User: The target is a cation transporter from Fusobacterium, possibly just one domain of it.

Target sequence: MFNKVKVVHSIPGRIRLLIPSLDKFPEQMKKHEHYITTIIKLKNGIKSVEFSYLTSKILIEYDKMKLKEQDIVDWLNKIWKIIVDNEDVYQGMSVDDVEKNVKRFFEMLKSELEGR

Starting nanobody, numbered sequentially: QVQLQESGGGLVQAGGSLRLSCAASGRALSRKNRGWYRQAPGKEREFVATITYNGNTYYADSVKGRFTISRDNAKNTVYLQMNSLKPEDTAVYYCAALLGSFFVRSFSGESVAYWGQGTQVTVSS

The predicted pose of the binder on its target:
Amino acid sequence: MFNKVKVVHSIPGRIRLLIPSLDKFPEQMKKHEHYITTIIKLKNGIKSVEFSYLTSKILIEYDKMKLKEQDIVDWLNKIWKIIVDNEDVYQGMSVDDVEKNVKRFFEMLKSELEGR
Amino acid sequence: QVQLQESGGGLVQAGGSLRLSCAASGRALSRKNRGWYRQAPGKEREFVATITYNGNTYYADSVKGRFTISRDNAKNTVYLQMNSLKPEDTAVYYCAALLGSFFVRSFSGESVAYWGQGTQVTVSS
């Protein structure tokens, strides 16, 4: 069973989710957050994405007339599963080496989203 | 499909042994660190053992010296040899594939990417 992202708090138009181990995300990689927020916002109706690394959470604001809670959950789990399933691409690489290739990894993620 | 499948659970008398197996299917799991967790009725799921892709092992204090985790990377399979079993080892045992080095490793359930379905181990006195 895939360990899915979890809803922490949700009201129409605003949802907070727990992302497994986000608090362990390397400090030097946090400056590249915009790549993933751009990908998250590809879903029409998502307005804003904020990361809280220390608490392993993200906050999403969305147009409640376009999207429901389950649409956000399904979208984030689709993205998260592709990230987890493709970790072997950078297995054994240092954080410095991953950073040198960050754009290539995000292009791969976009390609996987289109093929799925 | 990405799947983890446990086998080898069952009923055994105290002092006995069991060997659990966990086969992984799918390329996404082949290089991940693997682990075993267990859950007794009414309790939270707890860490038992982990093994890295390179073979480094870590154990919960309650099982050190009695349990041995191993892996066969060619078969994409992980084993838990459980010796000197006690009634308190009774639980559902779950194999796990852990998030990789990009997300800093820990043994908590939050670091687990995939769970198996679980296999029951019952140790009678």

Model: Every structure and binding outcome here is predicted rather than measured.

User: In the first round, is the binder's F102L with A113V a gain or a loss for binding?

Model: A predicted gain, making this the reference. In CDR3, L102 keeps target V98 but trades F25 and M29 for Y90. Binder V113 retains the backbone hydrogen bond to target N3 and now reaches hydrophobic V84. That extra packing may help, though neither mutation is tested alone.

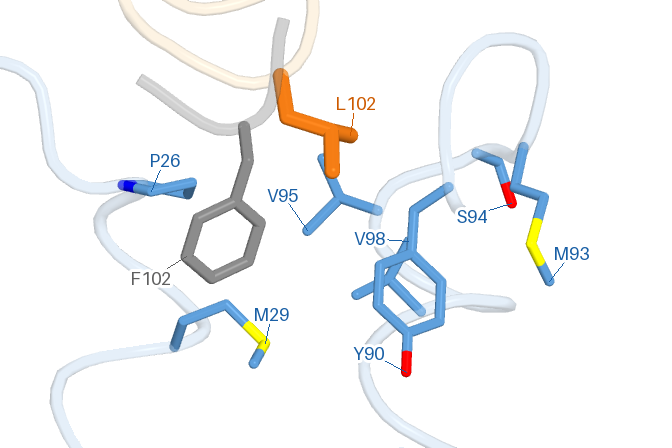
F102L near target M29, Y90 and V98, with the old side chain gray, the new one orange and target residues blue. Dashes in these pictures mark polar contacts in a single prediction; the text goes by what most predictions agree on, which may be fewer bonds.

User: Would one expect L99M to bind less well than the reference?

Model: No, better binding is expected, and M99 is carried forward. This CDR3 residue still lies against target V84 and E87 but loses W80, while binder F103 picks up target S21. Flexible methionine may fit more comfortably, but the contacts offer no clear explanation.

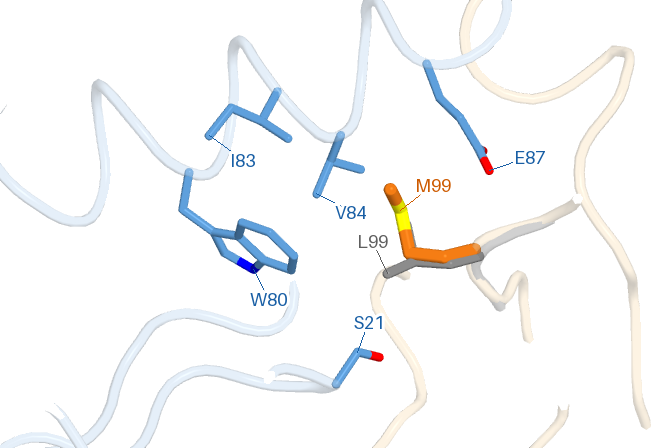
L99M beside target W80, V84 and E87.

User: Does G100S with V104A improve or worsen binding?

Model: It improves predicted binding, so both join the reference. These CDR3 positions keep their backbone hydrogen bonds, 100 to target E87 and 104 to target K24. Nearby, binder S101 gains packing against target E87, and binder L102 against target P26, suggesting that the loop settles differently.

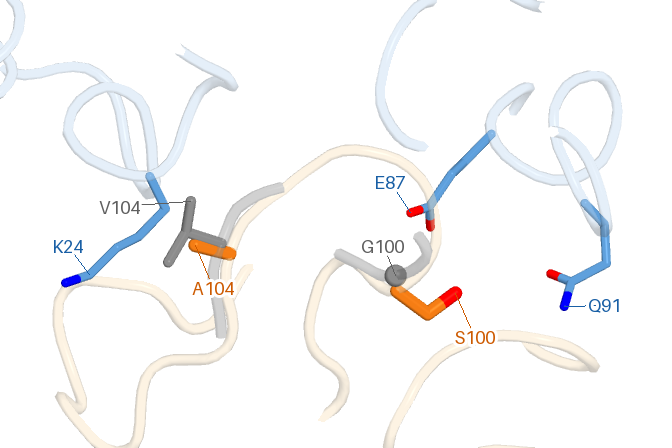
G100S and V104A with target K24, E87 and Q91.

User: Is S101G with R105G a gain or a loss?

Model: A modelled gain, and the new reference. G101 keeps the backbone bond to target E87, while position 105 only grazes the target before and after. Binder F103 gains a backbone bond to target S21 and packing on I83, although binder A104 loses its bond to target K24. Glycine's flexibility may let CDR3 reseat F103.

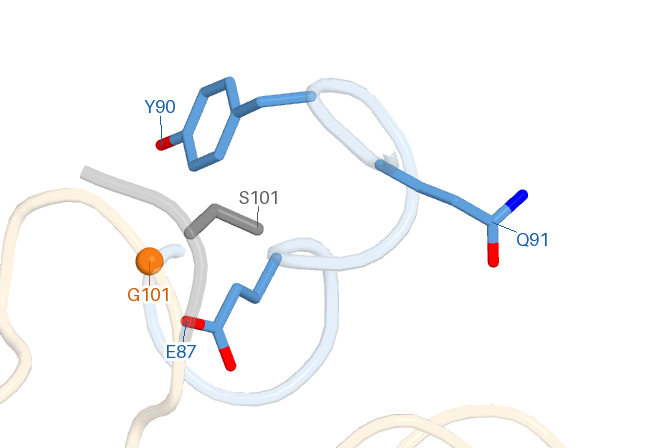
S101G near target E87, Y90 and Q91.

User: Is S106I expected to bind less well than the reference?

Model: Yes, much weaker binding is predicted, so the reference stands. S106 in CDR3 brushes target S21 and K24, whereas isoleucine finds no lasting partner. Binder F103 loses target I83, and binder E110 loses target L18, so the branched side chain may disturb the loop.

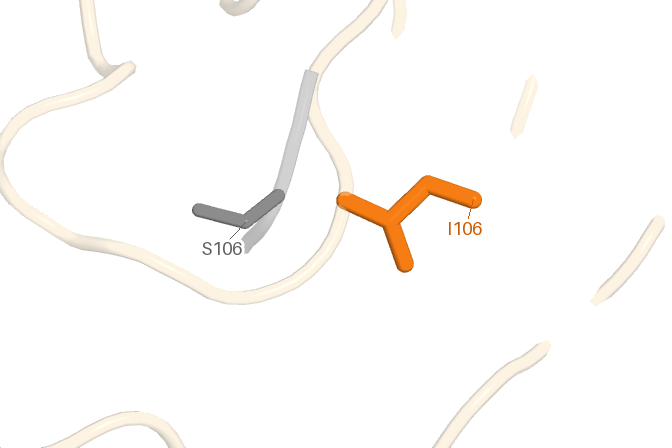
S106I, with the old binder laid onto the new pose and no target residue close enough to draw.

User: Does K32L with Y114F improve or worsen binding?

Model: It greatly worsens predicted binding, and neither is kept. In the reference, K32 in CDR1 forms a salt bridge with target E87 and bonds to the V84 backbone. Binder Y114 in CDR3 hydrogen-bonds to target K81 and D85. The variant cannot be placed reliably, plausibly because both side chains lose their polar groups.

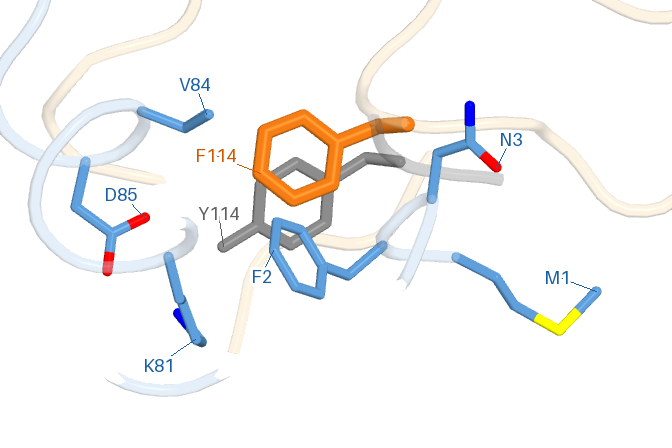
Y114F among target F2, K81, V84 and D85.

User: Is L29F with M99P a gain or a loss?

Model: A large predicted loss, so both are dropped. Position 29 in CDR1 has no stable target contact either way. P99 gives up methionine's packing on target V84 and E87, and binder K32 and Y114 also stop packing against target V84. Proline may distort CDR3, though L29F could contribute.

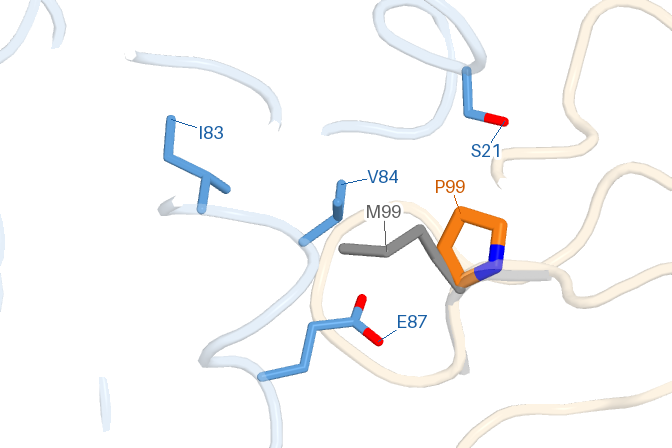
M99P near target S21, V84 and E87.

User: Would G105Y be expected to bind less well than the reference?

Model: Yes, weaker binding is expected, and G105 stays. Tyrosine only skims target K24, while binder F103 loses its bond to target S21 and its packing on I83. Those contacts arrive with the glycines in round four, which suggests that G105 helps shape the loop.

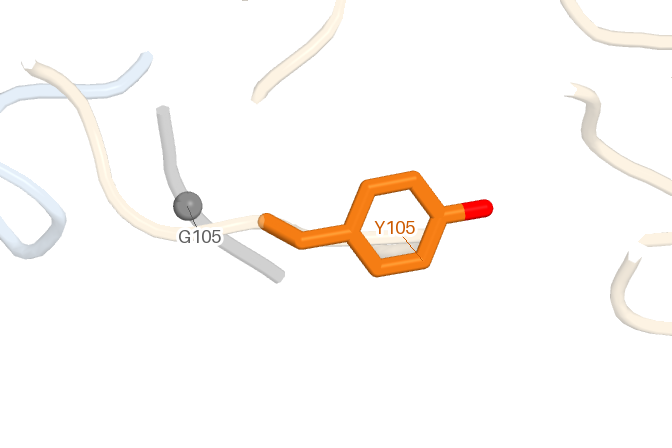
G105Y, with the old binder overlaid on the new pose and no target residue within drawing range.

User: Does R31Y with A104S improve or worsen binding?

Model: It sharply worsens modelled binding, leaving the reference unchanged. R31 in CDR1 rests against target Q91, and binder A104 lightly touches target S21 and K24. The variant has no dependable pose, so the contacts cannot show which mutation is responsible.

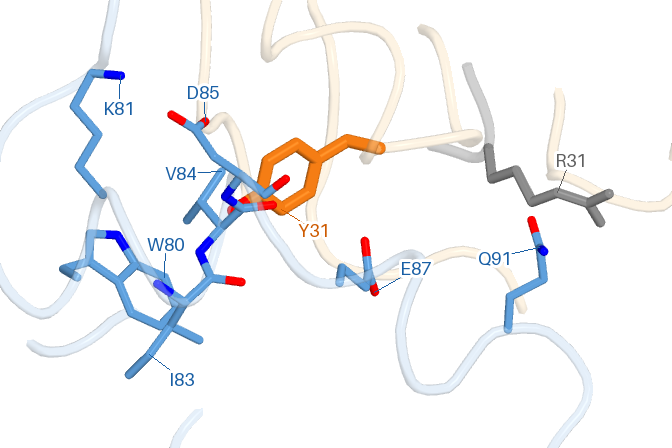
R31Y laid onto the earlier design's pose, near target V84, E87 and Q91.

User: Is Y114M a gain or a loss?

Model: A large computed loss, so Y114 stays. Methionine still meets target M1 and F2, but loses V84 and the hydrogen bonds to K81 and D85. This site appears to need tyrosine's combination of ring and hydroxyl, consistent with the round containing Y114F.

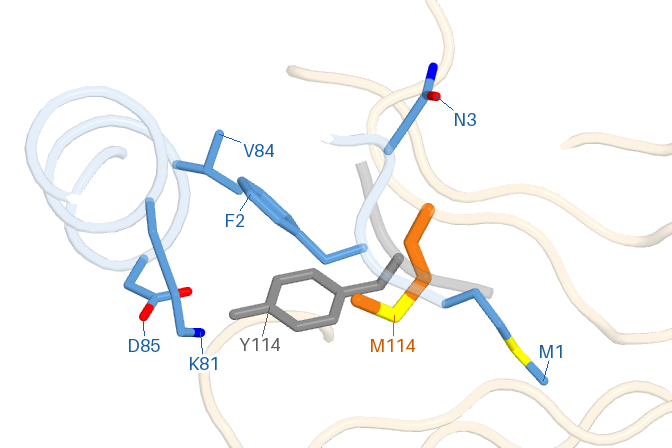
Y114M among target M1, F2, K81 and D85.

User: Is M99R with S106Q expected to bind less well than the reference?

Model: Yes, far weaker binding is predicted, and neither is adopted. Binder M99 sits against target V84 and E87, while binder S106 is peripheral. No reliable complex emerges for the variant. Arginine may be hard to bury beside target V84 despite the nearby acid, but S106Q could also hurt.

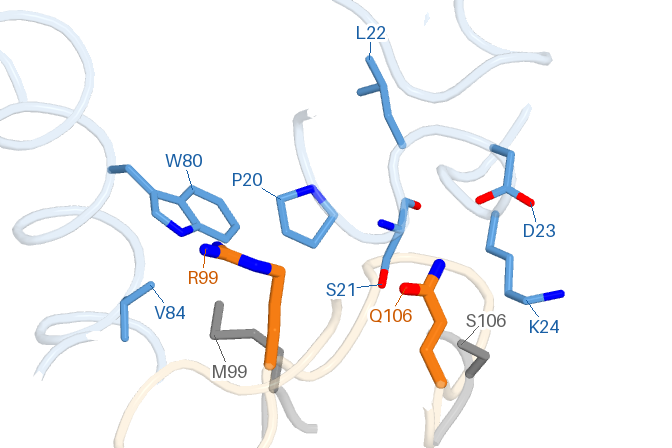
M99R and S106Q laid onto the earlier design's pose, with target S21, K24, W80 and V84.

User: Does G105K with S111N improve or worsen binding?

Model: It worsens predicted binding, so the reference holds. N111 in CDR3 forms hydrogen bonds to target S21, which serine hardly reaches. However, binder K105 has no steady partner, and binder F103 again loses its bond to target S21 and its I83 contact. Losing glycine may outweigh the new bonds.

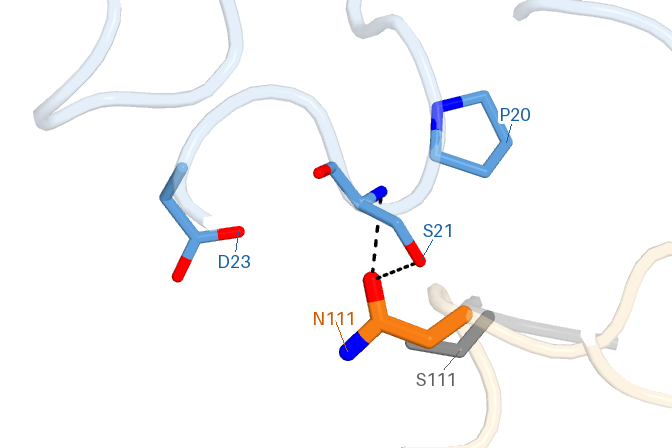
S111N beside target P20, S21 and D23.

User: Is R27H with V113L a gain or a loss?

Model: A large predicted loss, and both are discarded. R27 in CDR1 forms a salt bridge with target D88, and binder V113 nestles against target W80 and V84. The variant's placement is uncertain. Mostly neutral histidine could forfeit the charge pair, and leucine could crowd its site.

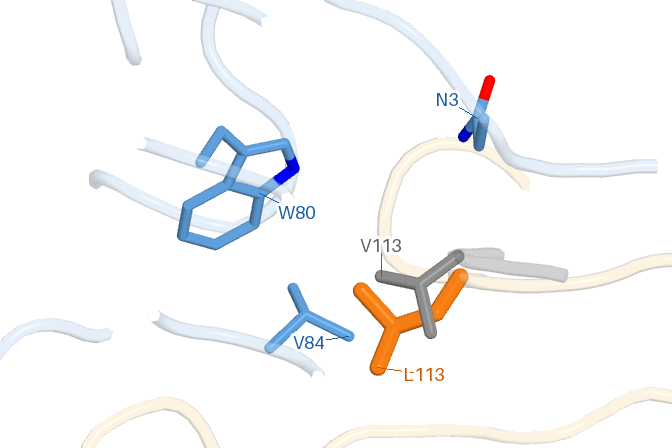
V113L near target N3, W80 and V84.

User: Would one expect A104V to bind less well than the reference?

Model: Yes, much weaker binding is expected, so A104 remains. Neither residue makes much target contact, but with valine restored, binder F103 loses its bond to target S21 and its packing on I83. Binder E110 also loses target L18. In this version of the loop, alanine seems to help position its neighbors.

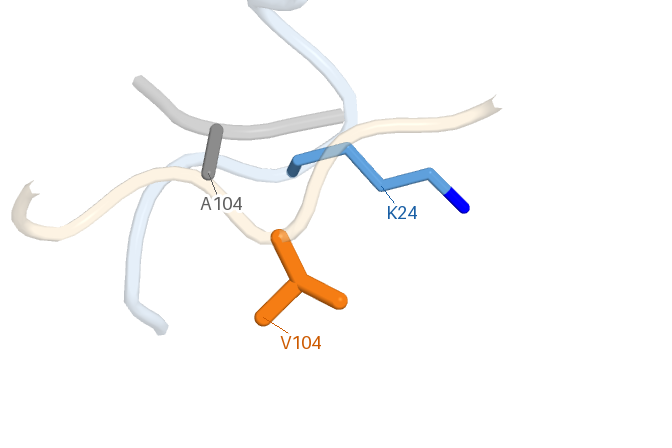
A104V beside target K24.

User: Does V113Y improve or worsen binding?

Model: It greatly worsens computed binding, and V113 is retained. Tyrosine keeps the backbone bond to target N3 and adds F2 packing and a D85 hydrogen bond, but loses W80. Binder R27 and A28 stop packing on target D88 and D85, and binder K32 loses its bond to target V84. The large ring probably displaces CDR1.

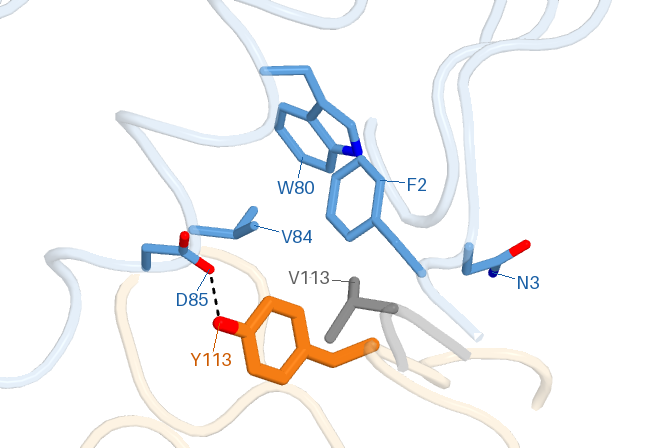
V113Y among target F2, N3, W80, V84 and D85.

User: Which design is best overall?

Model: The reference from round four, carrying L99M, G100S, S101G, F102L, V104A, R105G and A113V. It is predicted to bind far better than the start, with a confidently modelled interface.

Final sequence: QVQLQESGGGLVQAGGSLRLSCAASGRALSRKNRGWYRQAPGKEREFVATITYNGNTYYADSVKGRFTISRDNAKNTVYLQMNSLKPEDTAVYYCAALMSGLFAGSFSGESVVYWGQGTQVTVSS

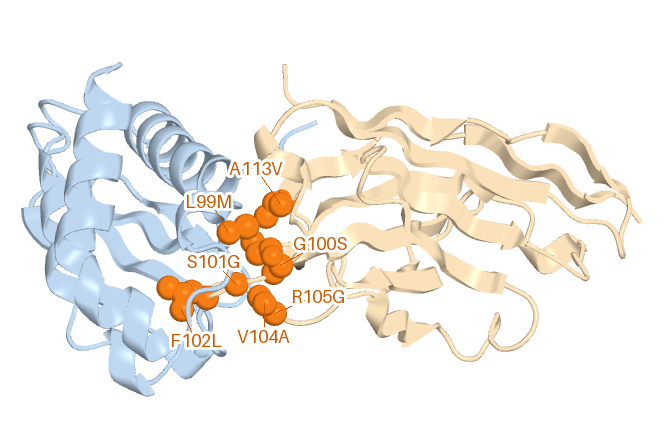
The whole final complex, with the target pale blue, the binder pale orange and side chains that differ from the start as orange spheres.

User: What does this target want from a binder?

Model: The predictions favor hydrophobic packing bordered by polar contacts. Binder M99 and compact V113 cover target V84, binder F103 meets target F25, W80 and I83, and binder L102 reaches target F25, P26 and V98. Positive side chains at binder 27 and 32 pair with target D88 and E87, while tyrosine at binder 114 bonds to target K81 and D85. Backbone bonds tie binder 100 and 101 to target E87, and binder 112, 113 and 115 to the target's N-terminal residues.

The predictions also favor small residues at binder 104 to 106, namely alanine, glycine and serine, apparently to keep F103 seated. They disfavor added bulk there or at 113, and replacing Y114. Proline or arginine at 99 and removal of CDR1's positive charges also look unfavorable, though that evidence comes only from paired mutations.